Scientist: The target is transcription factor Pcc1 from Agaricomycetes: MDSDWHTINIEIPFASNKHALIVKQVIEVDAELQPHAVKRELSVRDDKLIATFRTLTVRLARLTLNGFLENVDLVVRTIEVFGEGAEQKAS

The starting nanobody, numbered sequentially along its chain, is: EVQLVESGGGLVQTGGSLRLSCTASGSISSLLSLGWYRQVPGTQYELVAGILLRAGTVYEDSVKGRFTISRDNAKNTLYLQMNSLKPEDTGMYYCAGLGPGETRLSWGQGTQVTVSS

Modelled complex:
Amino acid sequence: MDSDWHTINIEIPFASNKHALIVKQVIEVDAELQPHAVKRELSVRDDKLIATFRTLTVRLARLTLNGFLENVDLVVRTIEVFGEGAEQKAS
Amino acid sequence: EVQLVESGGGLVQTGGSLRLSCTASGSISSLLSLGWYRQVPGTQYELVAGILLRAGTVYEDSVKGRFTISRDNAKNTLYLQMNSLKPEDTGMYYCAGLGPGETRLSWGQGTQVTVSS
Repeated sequence: MDSDWHTINIEIPFASNKHALIVKQVIEVDAELQPHAVKRELSVRDDKLIATFRTLTVRLARLTLNGFLENVDLVVRTIEVFGEGAEQKAS
Repeated sequence: EVQLVESGGGLVQTGGSLRLSCTASGSISSLLSLGWYRQVPGTQYELVAGILLRAGTVYEDSVKGRFTISRDNAKNTLYLQMNSLKPEDTGMYYCAGLGPGETRLSWGQGTQVTVSS
């Protein structure tokens, strides 16, 4: 059981359900580097990505959350660039 | 700057298939994200398919299930396999790429796809 594990729950809203699904898809493809020490669950509800992390240590919790948020930011920026690509090409 | 060159376009009948290729002058592996856009005559450019951050694939709804984007880093090539083609898929198809830290896409010159009824 995970009784000694640290749990992080986070919900992140996006501009749309489609954006939330893209973010989930990109992040969930990454392999977990320490699968015995970090457990990750991702789902989408409406326009939100819902993430739960369970980690063996507080340090892993902090590292995992920081890495997750950096990845979300990168995906959002990438979506914006590709969404704006049609206007870039036309101009 | 990476130069992108598309190939594989042509004339094909409804229901047919084409495979588009995009090669890079530098290393395609240096591009974190890659995609195919198309311009249907008289319309704006639209994203057809993308590989975002080396991993996530996205597809425009009208091509989902018929088109497949893939990347082969060893061959330095991005592909778009297009099956079950329809006349509305007719257009100029462009390869686009985004490297680390970039805010604007690099674009190829395009390859024409024409689907006859």

Colleague: All structures and binding outcomes here are computed estimates, and none has been measured.

Scientist: What is the net effect on binding of A55F, in the binder's CDR2?

Colleague: A predicted loss. Alanine already rests against target V29, and phenylalanine reaches no new partner, so the ring probably adds bulk where a methyl group suffices.

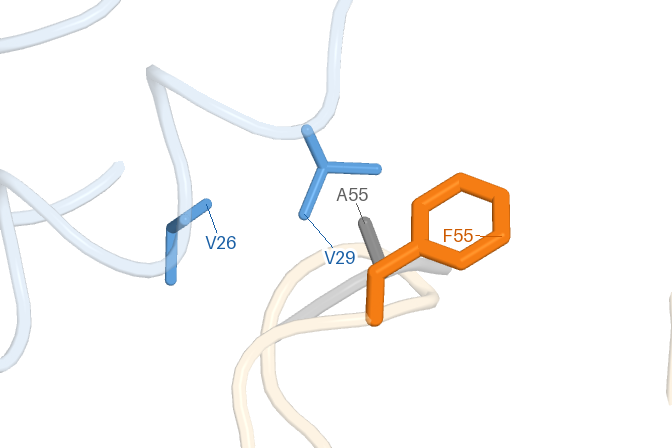
A55F beside target V26 and V29, with the old side chain gray, the new one orange and target residues blue. The close-ups each come from a single predicted structure, whose polar contacts are dashed; some don't hold up in repeat predictions, and the text doesn't count them.

Scientist: Does S33V, in CDR1, outperform the running best?

Colleague: No, it is predicted to do far worse. Serine lies against target F82, while the mutant has no reliably modelled placement. Branched valine may be too wide for that space.

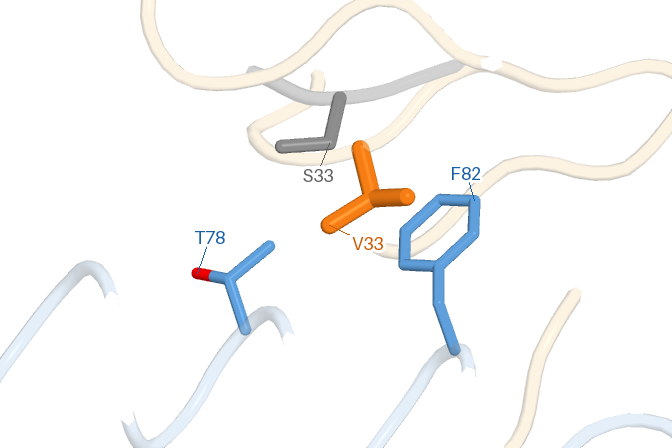
S33V overlaid on the earlier pose, with target T78 and F82.

Scientist: Which binds more tightly, S33A or the running best?

Colleague: The running best, by prediction. Alanine still meets target F82, but binder Y37 and L98 lose their packing against it. Since both larger and smaller replacements suffer, serine's hydroxyl may help organize this site.

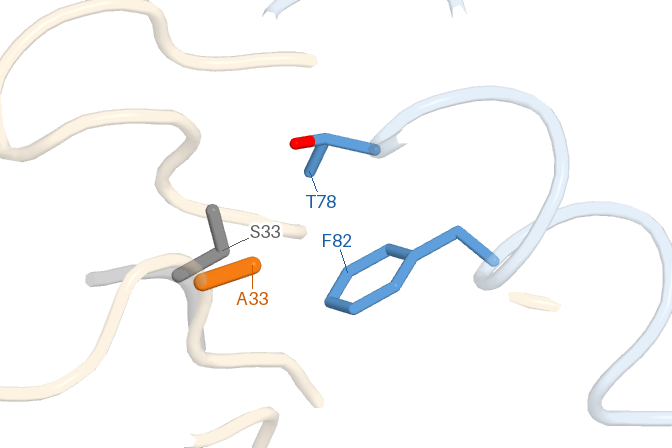
S33A with target T78 and F82.

Scientist: Is L34M, also in CDR1, worse at binding?

Colleague: No, it is predicted to be better, and becomes the running best. Both residues only graze target F82, so direct contact doesn't explain the gain. Flexible methionine might settle the nanobody's core differently.

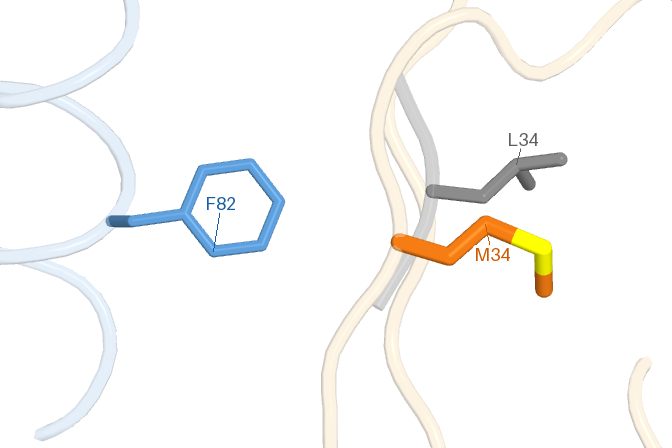
L34M with target F82.

Scientist: Would L53F, in CDR2, make the complex more or less stable?

Colleague: Less stable, as modelled. Either side chain sits against target V26, L74, V75 and T78, but with phenylalanine, binder L52 loses target I79. This largely nonpolar patch seems to suit leucine's shape better than a rigid ring.

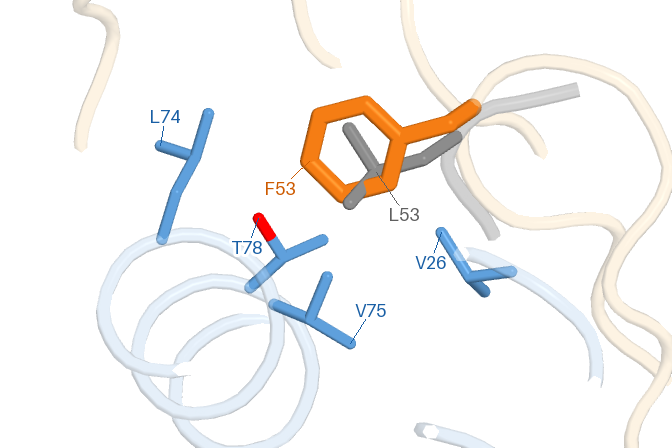
L53F with target V26, L74, V75 and T78.

Scientist: What does G56Y, in the same loop, do to binding overall?

Colleague: It brings a predicted loss. Glycine only brushes target I22, Q25 and V26, whereas tyrosine presses against all three. However, binder A55 and T57 lose their backbone hydrogen bonds to target Q25, and binder L52 loses target I79. Making room for the ring probably displaces the loop.

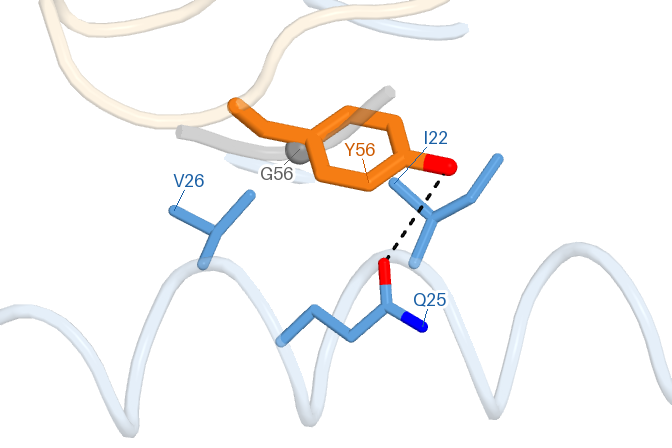
G56Y with target I22, Q25 and V26.

Scientist: Does the CDR2 mutant L52A beat the running best?

Colleague: No, its computed binding is far poorer. Leucine spans target T78, I79 and F82, and with alanine no dependable binding arrangement emerges. A methyl group is presumably too short to cover that hydrophobic surface.

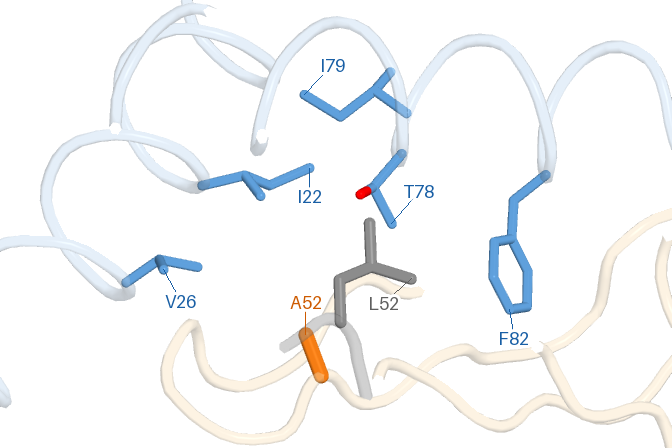
L52A overlaid on the earlier pose, with target I22, V26, T78, I79 and F82.

Scientist: Between R104H, in CDR3, and the running best, which holds the target more tightly?

Colleague: The running best, by a wide predicted margin. Arginine lies against target Q88, which the shorter histidine hardly reaches. CDR2 also loses the L52 contact with target I79, the L53 contact with target T78 and the A55 backbone hydrogen bond to target Q25, suggesting that the whole binder shifts.

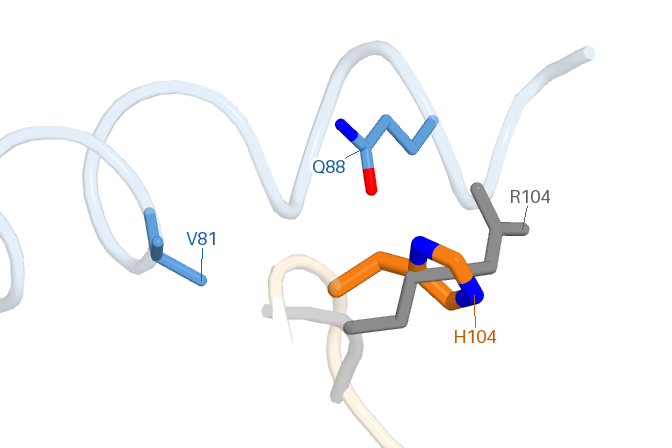
R104H with target V81 and Q88.

Scientist: Is R54G, in CDR2, a weaker binder than the running best?

Colleague: No, the predictions are comparable, and the substitution isn't kept. Neither residue holds a steady contact with the target, which may be why removing so large a side chain matters little.

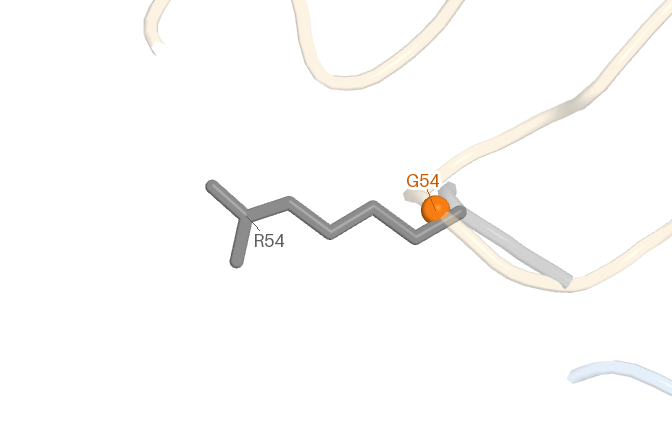
R54G, with no target residue close enough to draw.

Scientist: With L105Y in CDR3, is the complex more or less stable?

Colleague: It is expected to be much less stable. Leucine nestles against target V81 and F82 and makes a backbone hydrogen bond to target Q88. The mutant cannot be placed with confidence, perhaps because the longer aromatic side chain doesn't fit there.

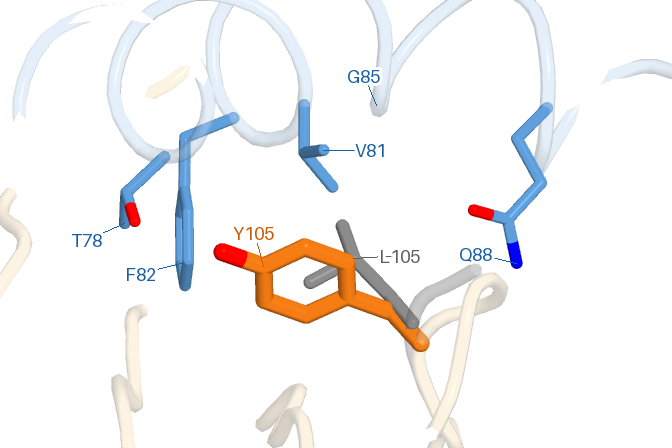
L105Y overlaid on the earlier pose, with target T78, V81, F82, G85 and Q88.

Scientist: What is the net effect of G35E, in CDR1?

Colleague: A large predicted loss. Glycine skims target F82, and with glutamate there is no convincing complex. The substitution probably forces bulk and charge into a tight space beside the nonpolar ring.

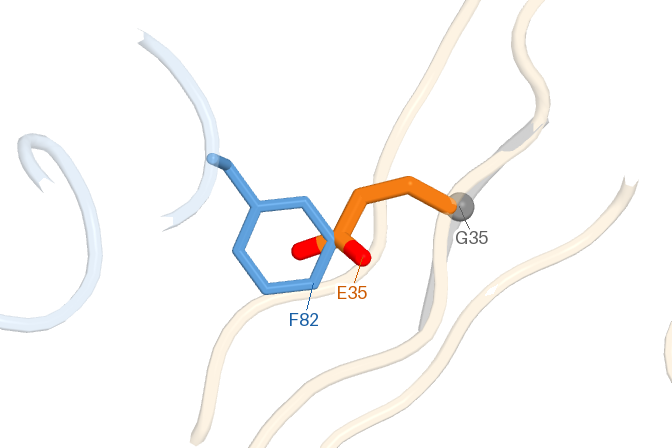
G35E overlaid on the earlier pose, with target F82.

Scientist: Does L32E, in the same loop, outperform the running best?

Colleague: Yes, in the prediction, so it joins L34M in the running best. Neither residue has a lasting target contact, and binder A55 even loses its backbone hydrogen bond to target Q25, so the contacts don't account for the gain. If this position faces water, glutamate may suit it better than leucine.

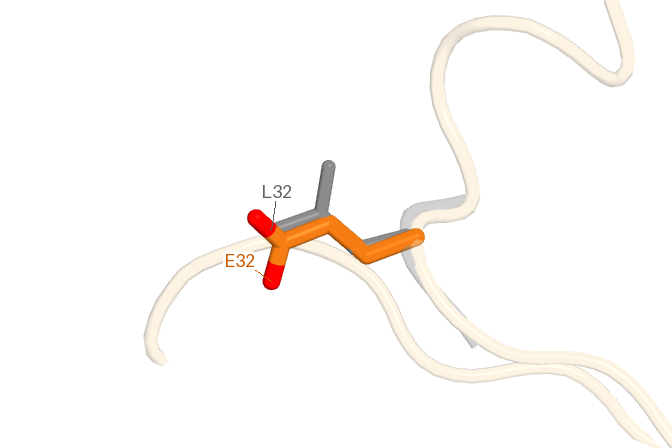
L32E, with no target residue near enough to show.

Scientist: Compare G56L, in CDR2, with this running best: which binds more tightly?

Colleague: The running best is predicted to, by far. Leucine turns glycine's light touches on target I22, Q25 and V26 into packing, but its neighbours pay for it. Binder L52 loses target I79, binder L53 loses target V26, and binder T57 loses its backbone hydrogen bond to target Q25.

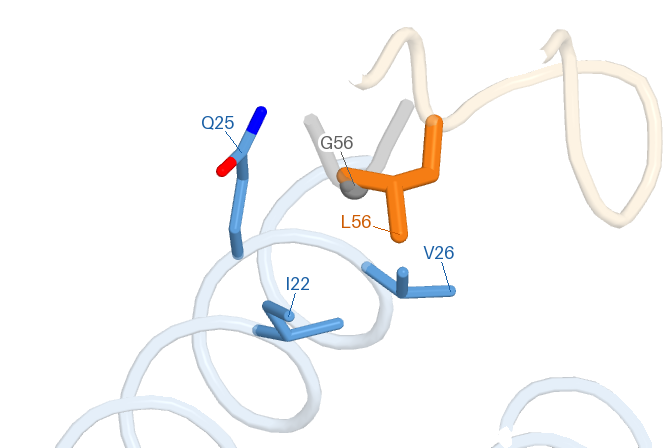
G56L with target I22, Q25 and V26.

Scientist: Is T57A, next door, worse at binding?

Colleague: Yes, far worse as computed. Alanine keeps the backbone hydrogen bond to target Q25, yet binder L52 loses target I79 and binder Y59 loses its backbone hydrogen bond to target K18. Threonine's branched side chain may help hold this stretch in an extended shape.

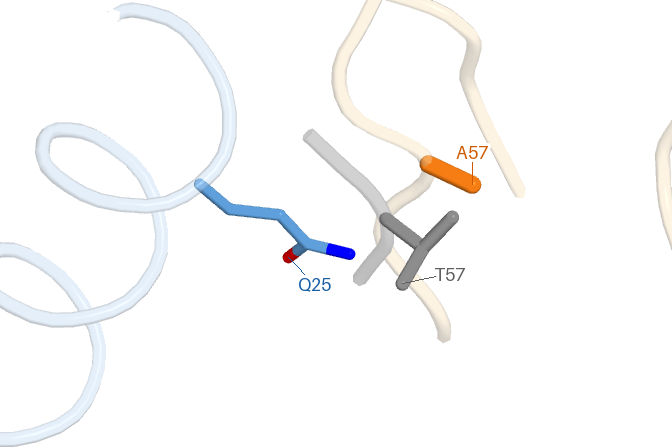
T57A with target Q25.

Scientist: Would G56R stabilize or destabilize the complex?

Colleague: It is predicted to destabilize it greatly. Of the three target residues that glycine brushes, arginine settles only against V26. Binder V58 loses target I22, binder L52 loses target I79, and the backbone bond from binder T57 to target Q25 goes again. Aromatic, aliphatic and charged replacements all break that bond, which suggests a need for glycine's small size or backbone freedom.

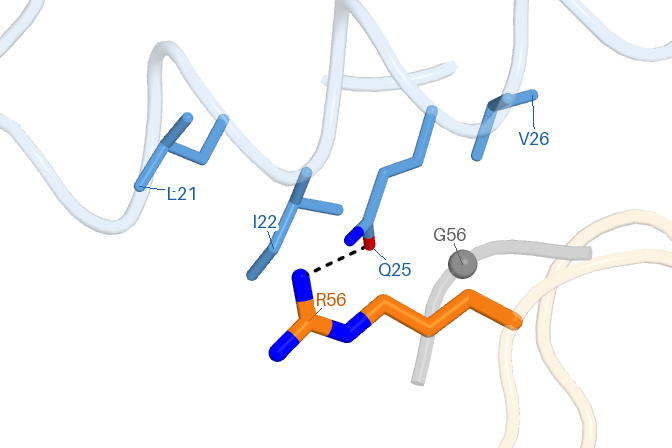
G56R with target L21, I22, Q25 and V26.

Scientist: Does T103S, in CDR3, bind better than the running best?

Colleague: No, they are predicted to perform alike, so threonine stays. Both residues only graze target V81, and the extra methyl group apparently contributes little.

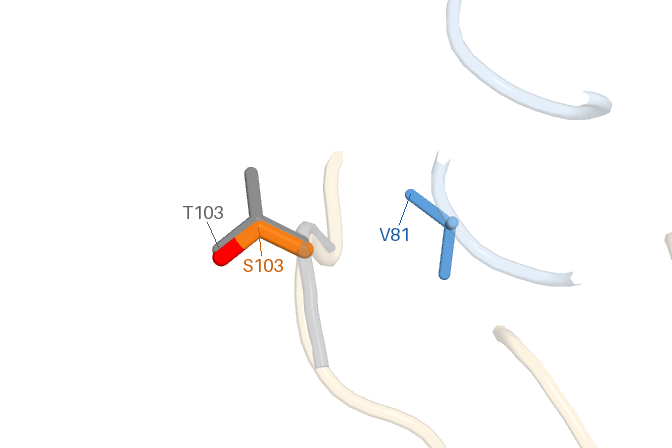
T103S with target V81.

Scientist: Which is the tighter binder, the CDR1 mutant G35R or the running best?

Colleague: The running best, with a large predicted lead. Glycine just reaches target F82, while arginine leaves no trustworthy placement. Since both charges fare badly here, the likely problem is bulk or the burial of any charge.

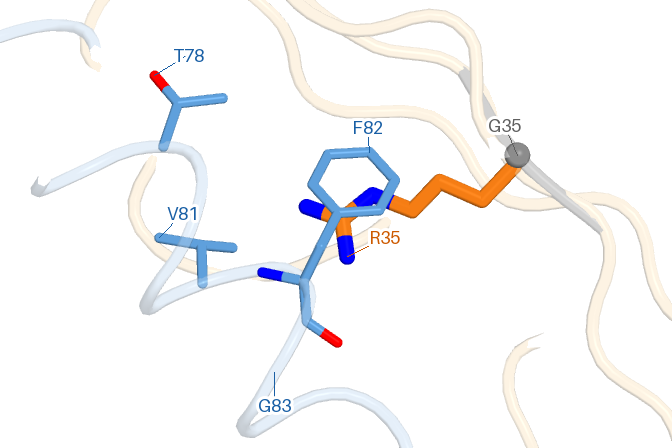
G35R overlaid on the earlier pose, with target T78, V81, F82 and G83.

Scientist: Which design is best overall?

Colleague: L32E/L34M, which is predicted to bind far better than the start, with moderate confidence in its modelled interface. Its sequence is: EVQLVESGGGLVQTGGSLRLSCTASGSISSLESMGWYRQVPGTQYELVAGILLRAGTVYEDSVKGRFTISRDNAKNTLYLQMNSLKPEDTGMYYCAGLGPGETRLSWGQGTQVTVSS

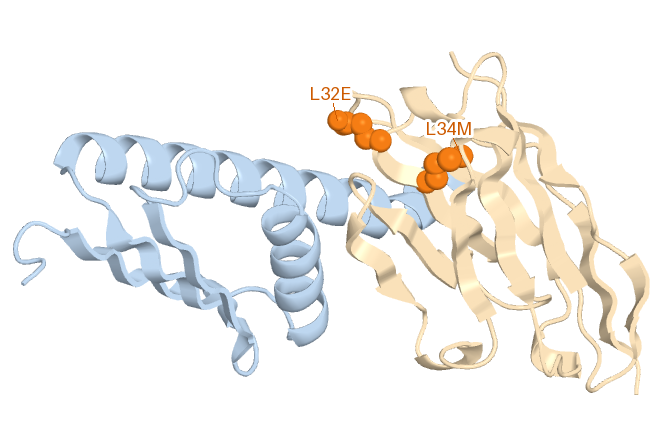
The final complex, with the target pale blue, the binder pale orange and the L32E/L34M side chains as orange spheres.

Scientist: So what does this target want from a binder?

Colleague: The predictions favor a close, mostly hydrophobic fit over its helices, centred on target F82. Binder S33, Y37, L47, L52, L98 and L105 surround that residue, and Y37 also hydrogen-bonds to its backbone. On the binder, leucine is preferred to alanine at 52 and to the aromatic rings tried at 53 and 105. Serine is favored at 33, alanine at 55, and glycine at 35 and 56.

Around that centre, the models favor threonine at binder 57, with its backbone bond to target Q25, and arginine at binder 104, against target Q88. Binder Y59 and D61 meet target K18 through a backbone hydrogen bond and a salt bridge, respectively, and binder Y45, Y94 and W107 lie against target K89, though no mutant tests these.

The predicted gains come from glutamate at binder 32 and methionine at 34, which have little or no direct contact, while 54 and 103 tolerate the smaller residues tried. The predictions argue against adding bulk or charge beside target F82, and against filling out CDR2 at the cost of its existing packing and backbone hydrogen bonds.